Engineer: The target is a methyltransferase domain-containing protein from the Microgenomates group.

Target sequence: MKIAIKDRTALAEYFAELGFKRGAEIGVLAGSFSAILCQVNPALELYCIDSWGMGDVKMHNYHSRMYEKAKQKLSFCNATLIRKRSMDAVGDFRDNSLDFVHIDANHSFGHVTDDITKWSMKVKTGGIVSGHDYNTAPGVKEAVDAYTTSRHLTLHLATELDNGVISWWFVNK

Starting minibinder sequence: GKNEPASDSFWDNVKKFYKGVMSLKDDGKMSEKSLKYLQSEFKEMAKDMKDDDGDEEDAKDLEKLADALV

Computed backbone of the complex, before any changes:
């Protein structure tokens, strides 16, 4: 079967086609992609991890608004919002317990290497580790390329831009 | 069985990423701009190792590895 995945929506539909039942999104904001994941896969149990600016007094109103938007958007889904930093949340998950993770939080090389490494441990063999911003964030690109190269994983990229951005994924070993 | 403790290990993880970068470099897949960017990023990681973990030996090794990228 053809597996040309054009964008994030197609990726979410692919997860549903694979029968994925449990996943996490790291970096949620207003919950737009979380909602797509749940809409195309009604059986999905989704964990939505974002700090929503915990400790950022300057942007408090913005972060509170994004958190409230996510709550509203996801109120009818089987989604759990976890208001923590990624590395504070990852320990809440048992190894090999998730079908997928989607990584779209801090784009610095150091943060992406932490996210890929730690969240990959939570994904089952044969599950999917995915993310966004491959072409727009050098920290993402370099971390994803180095990780997949060093572990002999096949990197997949979306075939179309999604608002100027390319998504990436690999099958976890 | 005998597992490496949780010290399988920020440093071990960094070395794996460095090997991935070197493999891409050896295959001719790295621009000079990307290598300089990564050199800077690995040096920031080394600085963090000294500040947070206090392991100066590993930090010095990482600095040498970062210098070798370019």
């Amino acid at each position: 079967m053809k597996i040309a995945i054009k964008d994030r929506t197609a990726l979410a539909e692919y997860f549903a086609e694979l029968g994925f039942k449990r996943g996490a999104e790291i970096g949620v904001l207003a919950g737009s992609f979380s909602a797509i994941l749940c809409q195309v896969n009604p059986a999905l149990e989704l964990y939505c991890i974002d700090s929503w600016g915990m400790g950022d007094v300057k942007m408090h109103n913005y972060h509170s608004r994004m958190y409230e938007k996510a709550k509203q958007k996801l109120s009818f889904c089987n989604a759990t919002l976890i208001r923590k930093r990624s590395m504070d949340a990852v320990g809440d998950f048992r190894d090999n317990s998730l079908d997928f993770v989607h990584i779209d939080a801090n784009h610095s090389f150091g943060h992406v290497t932490d996210d890929i490494t730690k969240w990959s441990m939570k994904v089952k063999t044969g599950g999917i580790v995915s993310g966004h911003d491959y072409n727009t964030a050098p920290g993402v690109k370099e971390a994803v390329d180095a990780y997949t190269t060093s572990r002999h994983l096949t990197l997949h990229l979306a075939t179309e831009l999604d608002n100027g951005v390319i998504s990436w994924w690999f099958v976890n070993k | 069985g005998k597992n490496e403790p949780a010290s399988d290990s920020f440093w071990d993880n960094v070395k794996k990423f460095y090997k991935g970068v070197m493999s891409l470099k050896d295959d001719g897949k790295m621009s000079e701009k990307s290598l300089k960017y990564l050199q800077s990023e690995f040096k920031e990681m080394a600085k963090d190792m000294k500040d947070d973990d206090g392991d100066e030996e590993d930090a010095k090794d990482l600095e040498k590895l970062a210098d070798a990228l370019v």

Analyst: Every structure and binding outcome here is computed, not measured in an experiment.

Engineer: Would changing the binder's Gly20 to Asp and Tyr37 to Ala be a step backward?

Analyst: Yes, predicted binding worsens greatly, with no reliable placement on the target. In the starting design, Gly20 on helix 1 grazes the target's Ala146, Thr149 and Ser150. Tyr37 on helix 2 lies against the target's Phe109, Pro138, Gly139 and Glu142, and hydrogen bonds to the Gly139 backbone. Alanine gives up both ring and hydroxyl, while aspartate adds bulk and charge where there may be little room. Either could be responsible.

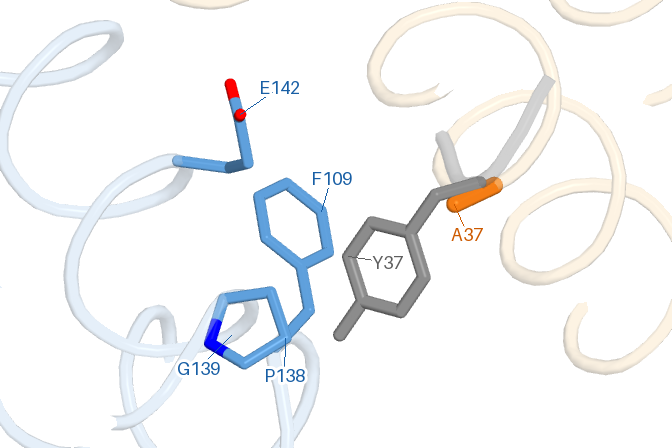
Tyr37 to Ala, overlaid on the earlier pose by target Phe109, Pro138, Gly139 and Glu142, with the old side chain gray, the new one orange and target residues blue. The close-ups each come from a single predicted structure, whose polar contacts are dashed; the text follows the consensus of the predictions, so the two can differ.

Engineer: Does predicted binding get worse or better with the binder's Phe17 to Arg?

Analyst: Much worse, most likely. Phe17, on helix 1, nestles among the target's Phe109, Thr113, Ala143 and Tyr147, a largely nonpolar patch suited to an aromatic ring. With arginine, no dependable complex emerges. I infer that the patch cannot make up for burying a charge and losing the ring.

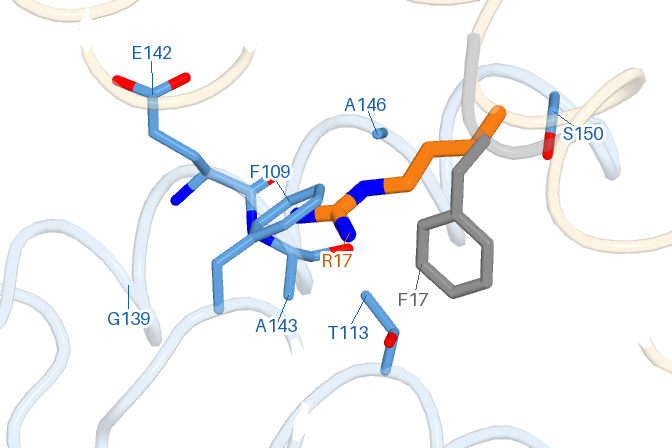
Phe17 to Arg, overlaid on the earlier pose near target Phe109, Thr113, Ala143 and Ala146.

Engineer: Good or bad for modelled binding: the binder's Lys19 to Glu?

Analyst: Good, by the prediction, and this variant becomes the incumbent, the design to beat. Position 19 is on helix 1, but neither side chain keeps a contact with the target, so contacts don't explain the gain. Reversing the charge might help the helix or the overall electrostatics.

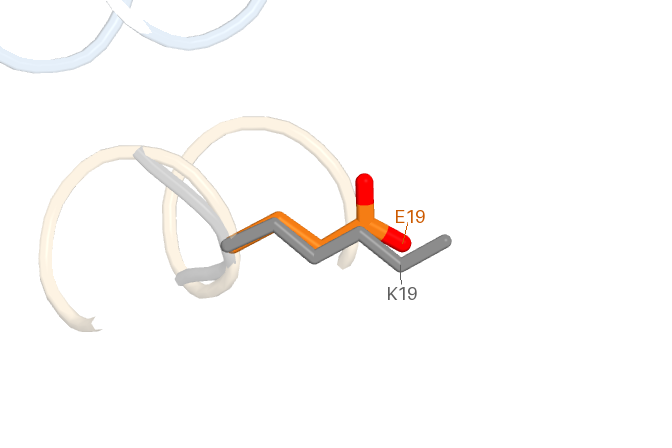
Lys19 to Glu, with no target residue close enough to be drawn.

Engineer: With Glu19 kept, would the binder's Lys16 to Asp plus Met30 to His make predicted binding weaker than the incumbent's, or stronger?

Analyst: It is predicted to be far weaker, although the local contacts look attractive. Lys16 on helix 1 rests against the target's Ser150 and Arg151. Asp16 makes a salt bridge with Arg151 and a backbone hydrogen bond with Ser150. In the loop, Met30 only brushes the target's Glu142, whereas His30 hydrogen bonds to it.

Elsewhere, though, the binder's Asn13 loses its hydrogen bond to the target's Thr117, and the binder's Ser34 loses its bond to Glu142. The new pairings may come at the expense of the wider fit, but I can't assign that to either change.

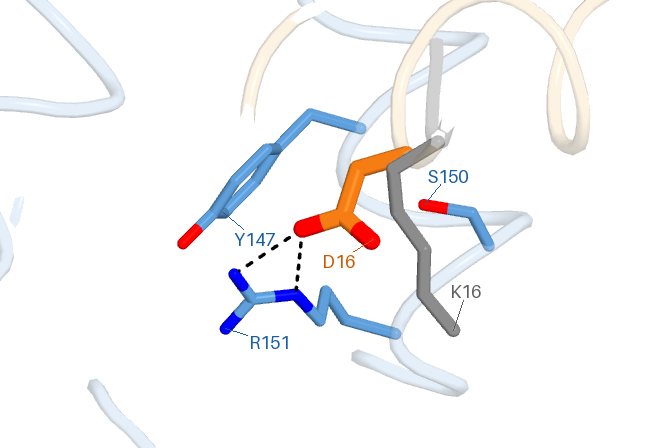
Lys16 to Asp, beside target Tyr147, Ser150 and Arg151.

Engineer: With the binder's Phe10 to Trp and Leu38 to Trp, is computed binding tightened or loosened?

Analyst: Greatly loosened, by the look of the prediction, which cannot settle on a bound arrangement. Phe10 on helix 1 just reaches the target's Asp114, while Leu38 on helix 2 fits against the target's Phe109 and Glu142. Tryptophan's double ring could overfill the space leucine occupies, though the change at 10 may also contribute.

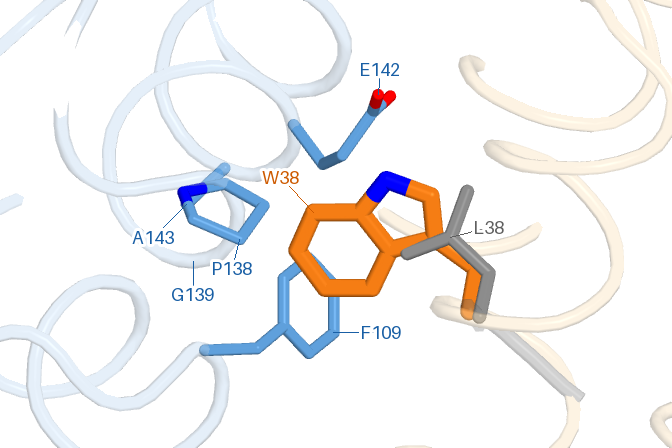
Leu38 to Trp, overlaid on the earlier pose near target Phe109, Gly139 and Glu142.

Engineer: Would Leu24 to Ile together with Leu38 to Asn set the binder back?

Analyst: Yes, modelled binding falls sharply, and the docking becomes uncertain. Leu24 on helix 1 leans on the target's Asp145 and Thr149. Isoleucine is just as greasy but branches nearer the backbone, which may spoil that fit. Asparagine puts a polar amide where Leu38 meets the ring of the target's Phe109. Both are plausible costs, and this step doesn't separate them.

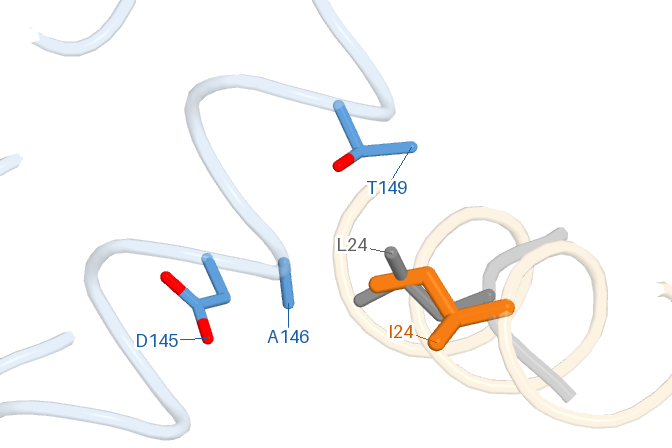
Leu24 to Ile, overlaid on the earlier pose near target Asp145, Ala146 and Thr149.

Engineer: Is binding expected to be worse or better with the binder's Asn13 to Asp?

Analyst: The prediction is far worse. Asn13 on helix 1 both touches and hydrogen bonds to the target's Thr117. Asp13 still touches it but loses the bond, and a new hydrogen bond from the binder's Ser9 to the target's Lys118 doesn't compensate. Aspartate has nearly the same shape, but it is charged and lacks the amide's donor group. My inference is that this spot tolerates a neutral group much better than a carboxylate.

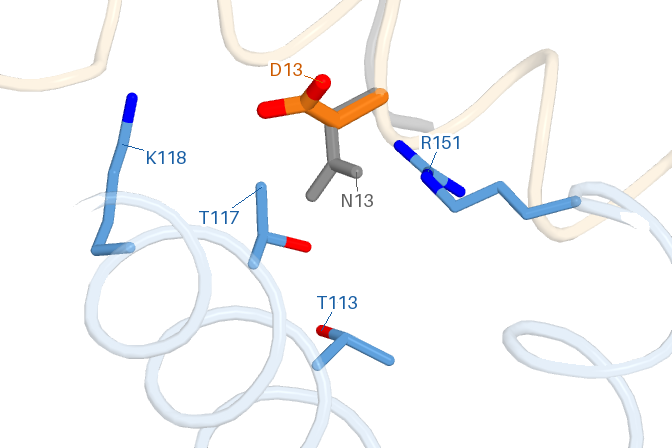
Asn13 to Asp, near target Thr113, Thr117, Lys118 and Arg151.

Engineer: Good or bad: the binder's Gly20 to Glu with Met30 to Leu?

Analyst: Very bad, as computed, with no trustworthy pose to inspect. Leucine keeps loop position 30 nonpolar, where methionine hardly reaches the target's Glu142. Glutamate puts a long, charged side chain where glycine skims the target helix at Ala146, Thr149 and Ser150. I suspect crowding at 20, without being able to clear the leucine.

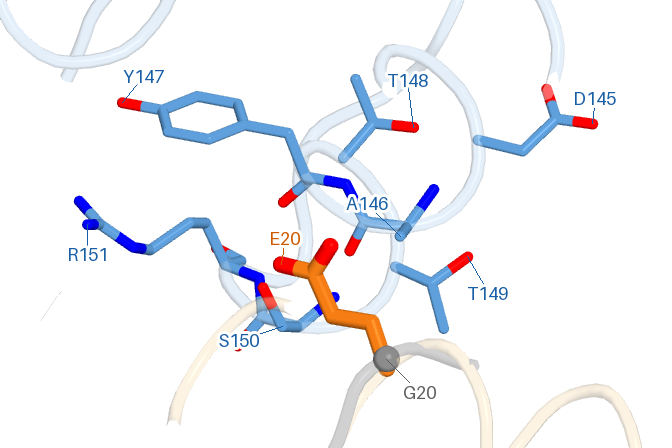
Gly20 to Glu, overlaid on the earlier pose near target Asp145, Ala146, Thr149 and Ser150.

Engineer: Is the binder with Gly20 to Ala and Tyr37 to Arg predicted to be weaker than the incumbent, or stronger?

Analyst: Much weaker, most likely, and its modelled position on the target is unresolved. Arginine could in principle pair with the target's Glu142, but it gives up the tyrosine ring that covers Phe109 and Pro138, and the tyrosine's bond to Gly139. Alanine adds only a methyl group at 20, yet even that could matter between closely set helices.

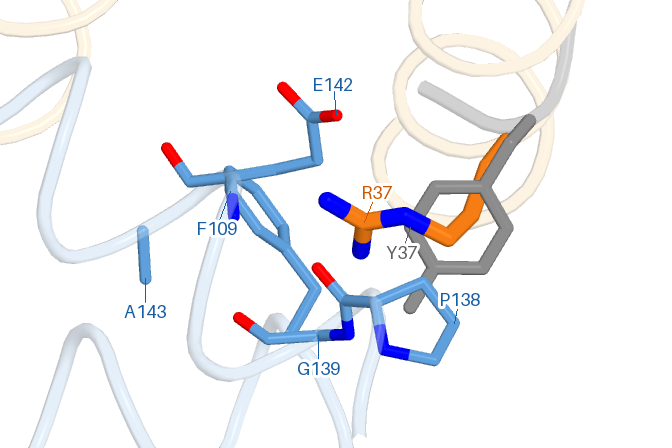
Tyr37 to Arg, overlaid on the earlier pose near target Phe109, Pro138, Gly139 and Glu142.

Engineer: Do the binder's Val21 to Met and Met45 to Phe tighten modelled binding or loosen it?

Analyst: They loosen it a great deal in the prediction, leaving no convincing complex. Val21 on helix 1 lightly touches the target's Ala146, and Met45 on helix 2 sits against the target's Phe109. Both replacements are nonpolar but larger, so shape is the likelier problem. A rigid ring may not settle where flexible methionine does, or the longer residue at 21 may disturb the packing.

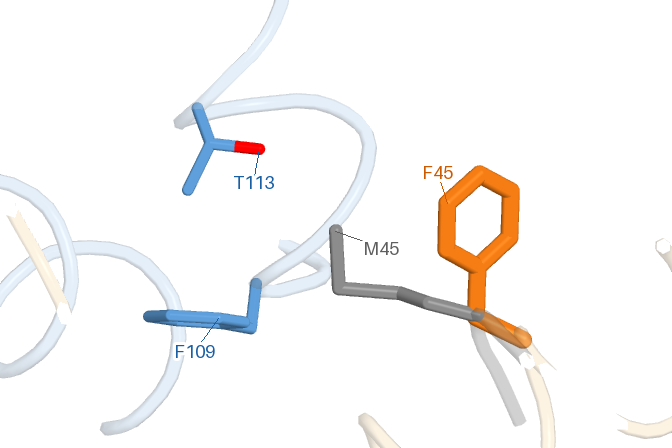
Met45 to Phe, overlaid on the earlier pose near target Phe109 and Thr113.

Engineer: Would the binder's Gly20 to Ala with Leu24 to Phe be a step backward?

Analyst: Yes, a large one in predicted binding, and the pose can't be trusted. These positions lie a turn apart on helix 1, facing the target's stretch from Asp145 to Ser150. Enlarging both could prop the helices apart, undoing the contact of Leu24 with Asp145 and Thr149.

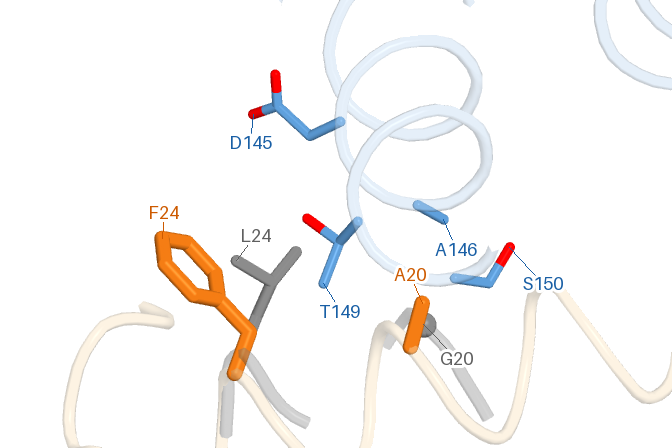
Leu24 to Phe and Gly20 to Ala, overlaid on the earlier pose near target Asp145, Ala146, Thr149 and Ser150.

Engineer: Does computed binding get worse or better with the binder's Gly20 to Ser and Phe42 to Met?

Analyst: Far worse, most likely, with no well-defined binding mode. Phe42 on helix 2 meets the target's Phe109, and methionine removes that aromatic pairing. Serine is small, but still takes more room than glycine beside the target's Ala146. Asp, Glu, Ala and Ser at 20 all accompany large predicted losses. That suggests a tight space, although each comes with a second change.

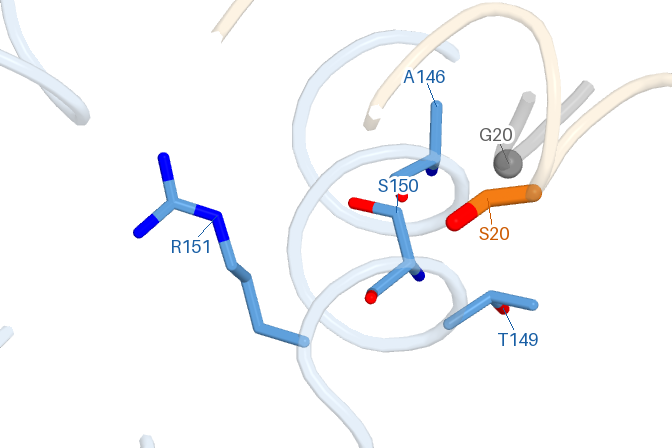
Gly20 to Ser, overlaid on the earlier pose near target Ala146, Thr149, Ser150 and Arg151.

Engineer: Good or bad for predicted binding: the binder's Leu24 to Tyr on its own?

Analyst: Bad, and by a wide predicted margin. Leucine's contact with the target's Asp145 and Thr149 gives way to a model with no secure placement. Here the loss does belong to position 24. Together with the Ile and Phe variants, it suggests that the site suits leucine's particular size and branching.

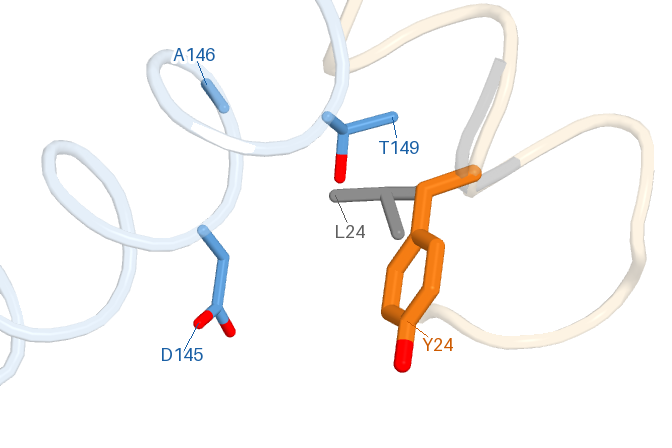
Leu24 to Tyr, overlaid on the earlier pose near target Asp145, Ala146 and Thr149.

Engineer: Would the binder's Phe10 to Tyr plus Lys16 to Ile make predicted binding weaker than the incumbent's, or stronger?

Analyst: It is predicted to be much stronger, and both changes join Glu19 in the new incumbent. Tyr10 only grazes the target's Asp114, as phenylalanine does. Ile16 keeps the contact with the target's Arg151, reaches Tyr147 and makes a backbone hydrogen bond with Ser150. The binder's Phe17 also gains contact with the target's Ile116 and Thr117.

Isoleucine removes a positive charge beside Arg151 and offers a nonpolar surface to the Tyr147 ring, which may let helix 1 seat more snugly. The contacts point toward position 16, but neither change appears alone, so the credit stays with the pair.

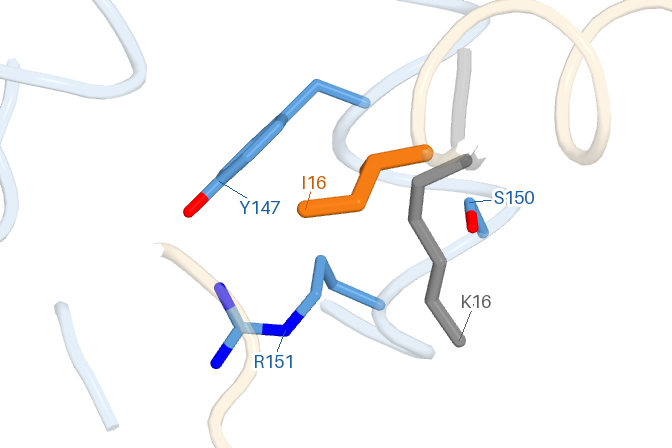
Lys16 to Ile, beside target Tyr147, Ser150 and Arg151.

Engineer: With Met30 to Lys and Asp58 to Asn added to that binder, is modelled binding tightened or loosened?

Analyst: Tightened, by the look of the prediction, and both are kept. Where Met30 scarcely meets the target's Glu142, Lys30 lies along it and forms salt bridges with Glu142 and Asp145. Those acids plausibly outweigh repulsion from the target's nearby Lys141. The binder's Asn3 also comes to rest on the target's His152. Position 58, on helix 3, has no lasting target contact before or after, though an indirect contribution remains possible.

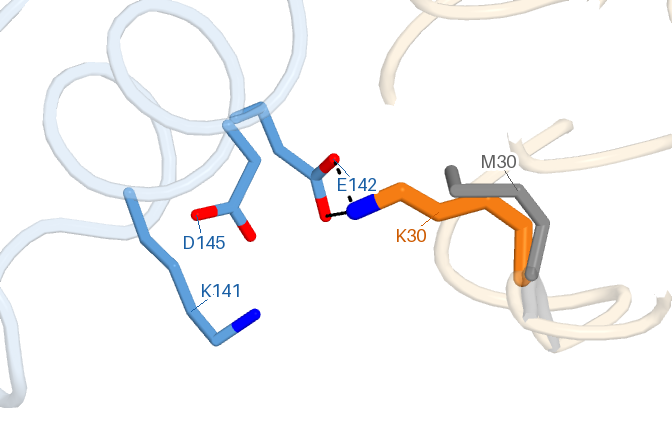
Met30 to Lys, beside target Lys141, Glu142 and Asp145.

Engineer: Which design comes out best overall?

Analyst: That one, carrying Phe10 to Tyr, Lys16 to Ile, Lys19 to Glu, Met30 to Lys and Asp58 to Asn. It is predicted to bind far better than the start, with a confidently modelled interface.

Its sequence is: GKNEPASDSYWDNVKIFYEGVMSLKDDGKKSEKSLKYLQSEFKEMAKDMKDDDGDEENAKDLEKLADALV

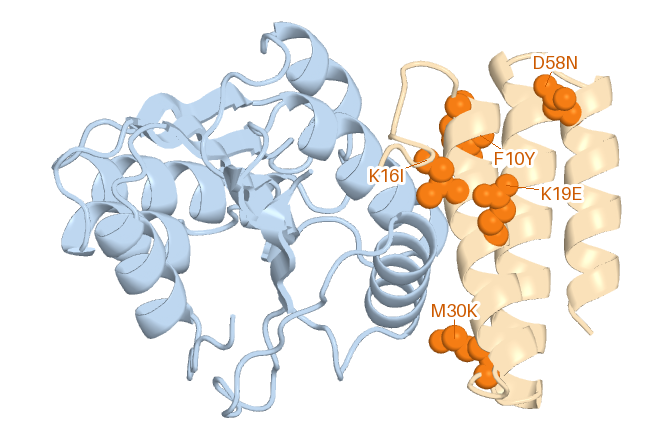
The whole final complex, with the target pale blue, the binder pale orange and side chains that differ from the start as orange spheres.

Engineer: So what does this target want from a binder?

Analyst: The predictions favor a closely fitted, mostly nonpolar center. On the binder's helix 1, that means aromatic Phe17 among the target's Thr113, Ile116, Thr117, Ala143, Ala146 and Tyr147, nonpolar Ile16 beside Tyr147 and Arg151, and Leu24 against Asp145 and Thr149. Position 13 favors neutral asparagine, although in the final model it touches Thr117 without the hydrogen bond. On helix 2, the binder's Leu38, Glu41, Phe42 and Met45 gather around the target's Phe109, while Tyr37 covers Pro138 and bonds to the Gly139 backbone.

Around the edge, they favor complementary polar groups: the binder's Lys30 with the target's Glu142 and Asp145, Ser34 with Glu142, and Asp8 with Lys118.

The clearest things to avoid are arginine at the binder's position 17, aspartate at 13 and tyrosine at 24. Paired changes also argue, less firmly, against any side chain at 20, against replacing Tyr37, Leu38 or Phe42, and against extra bulk at 21 or 45. A new salt bridge is no guarantee of better predicted binding when contacts elsewhere are lost.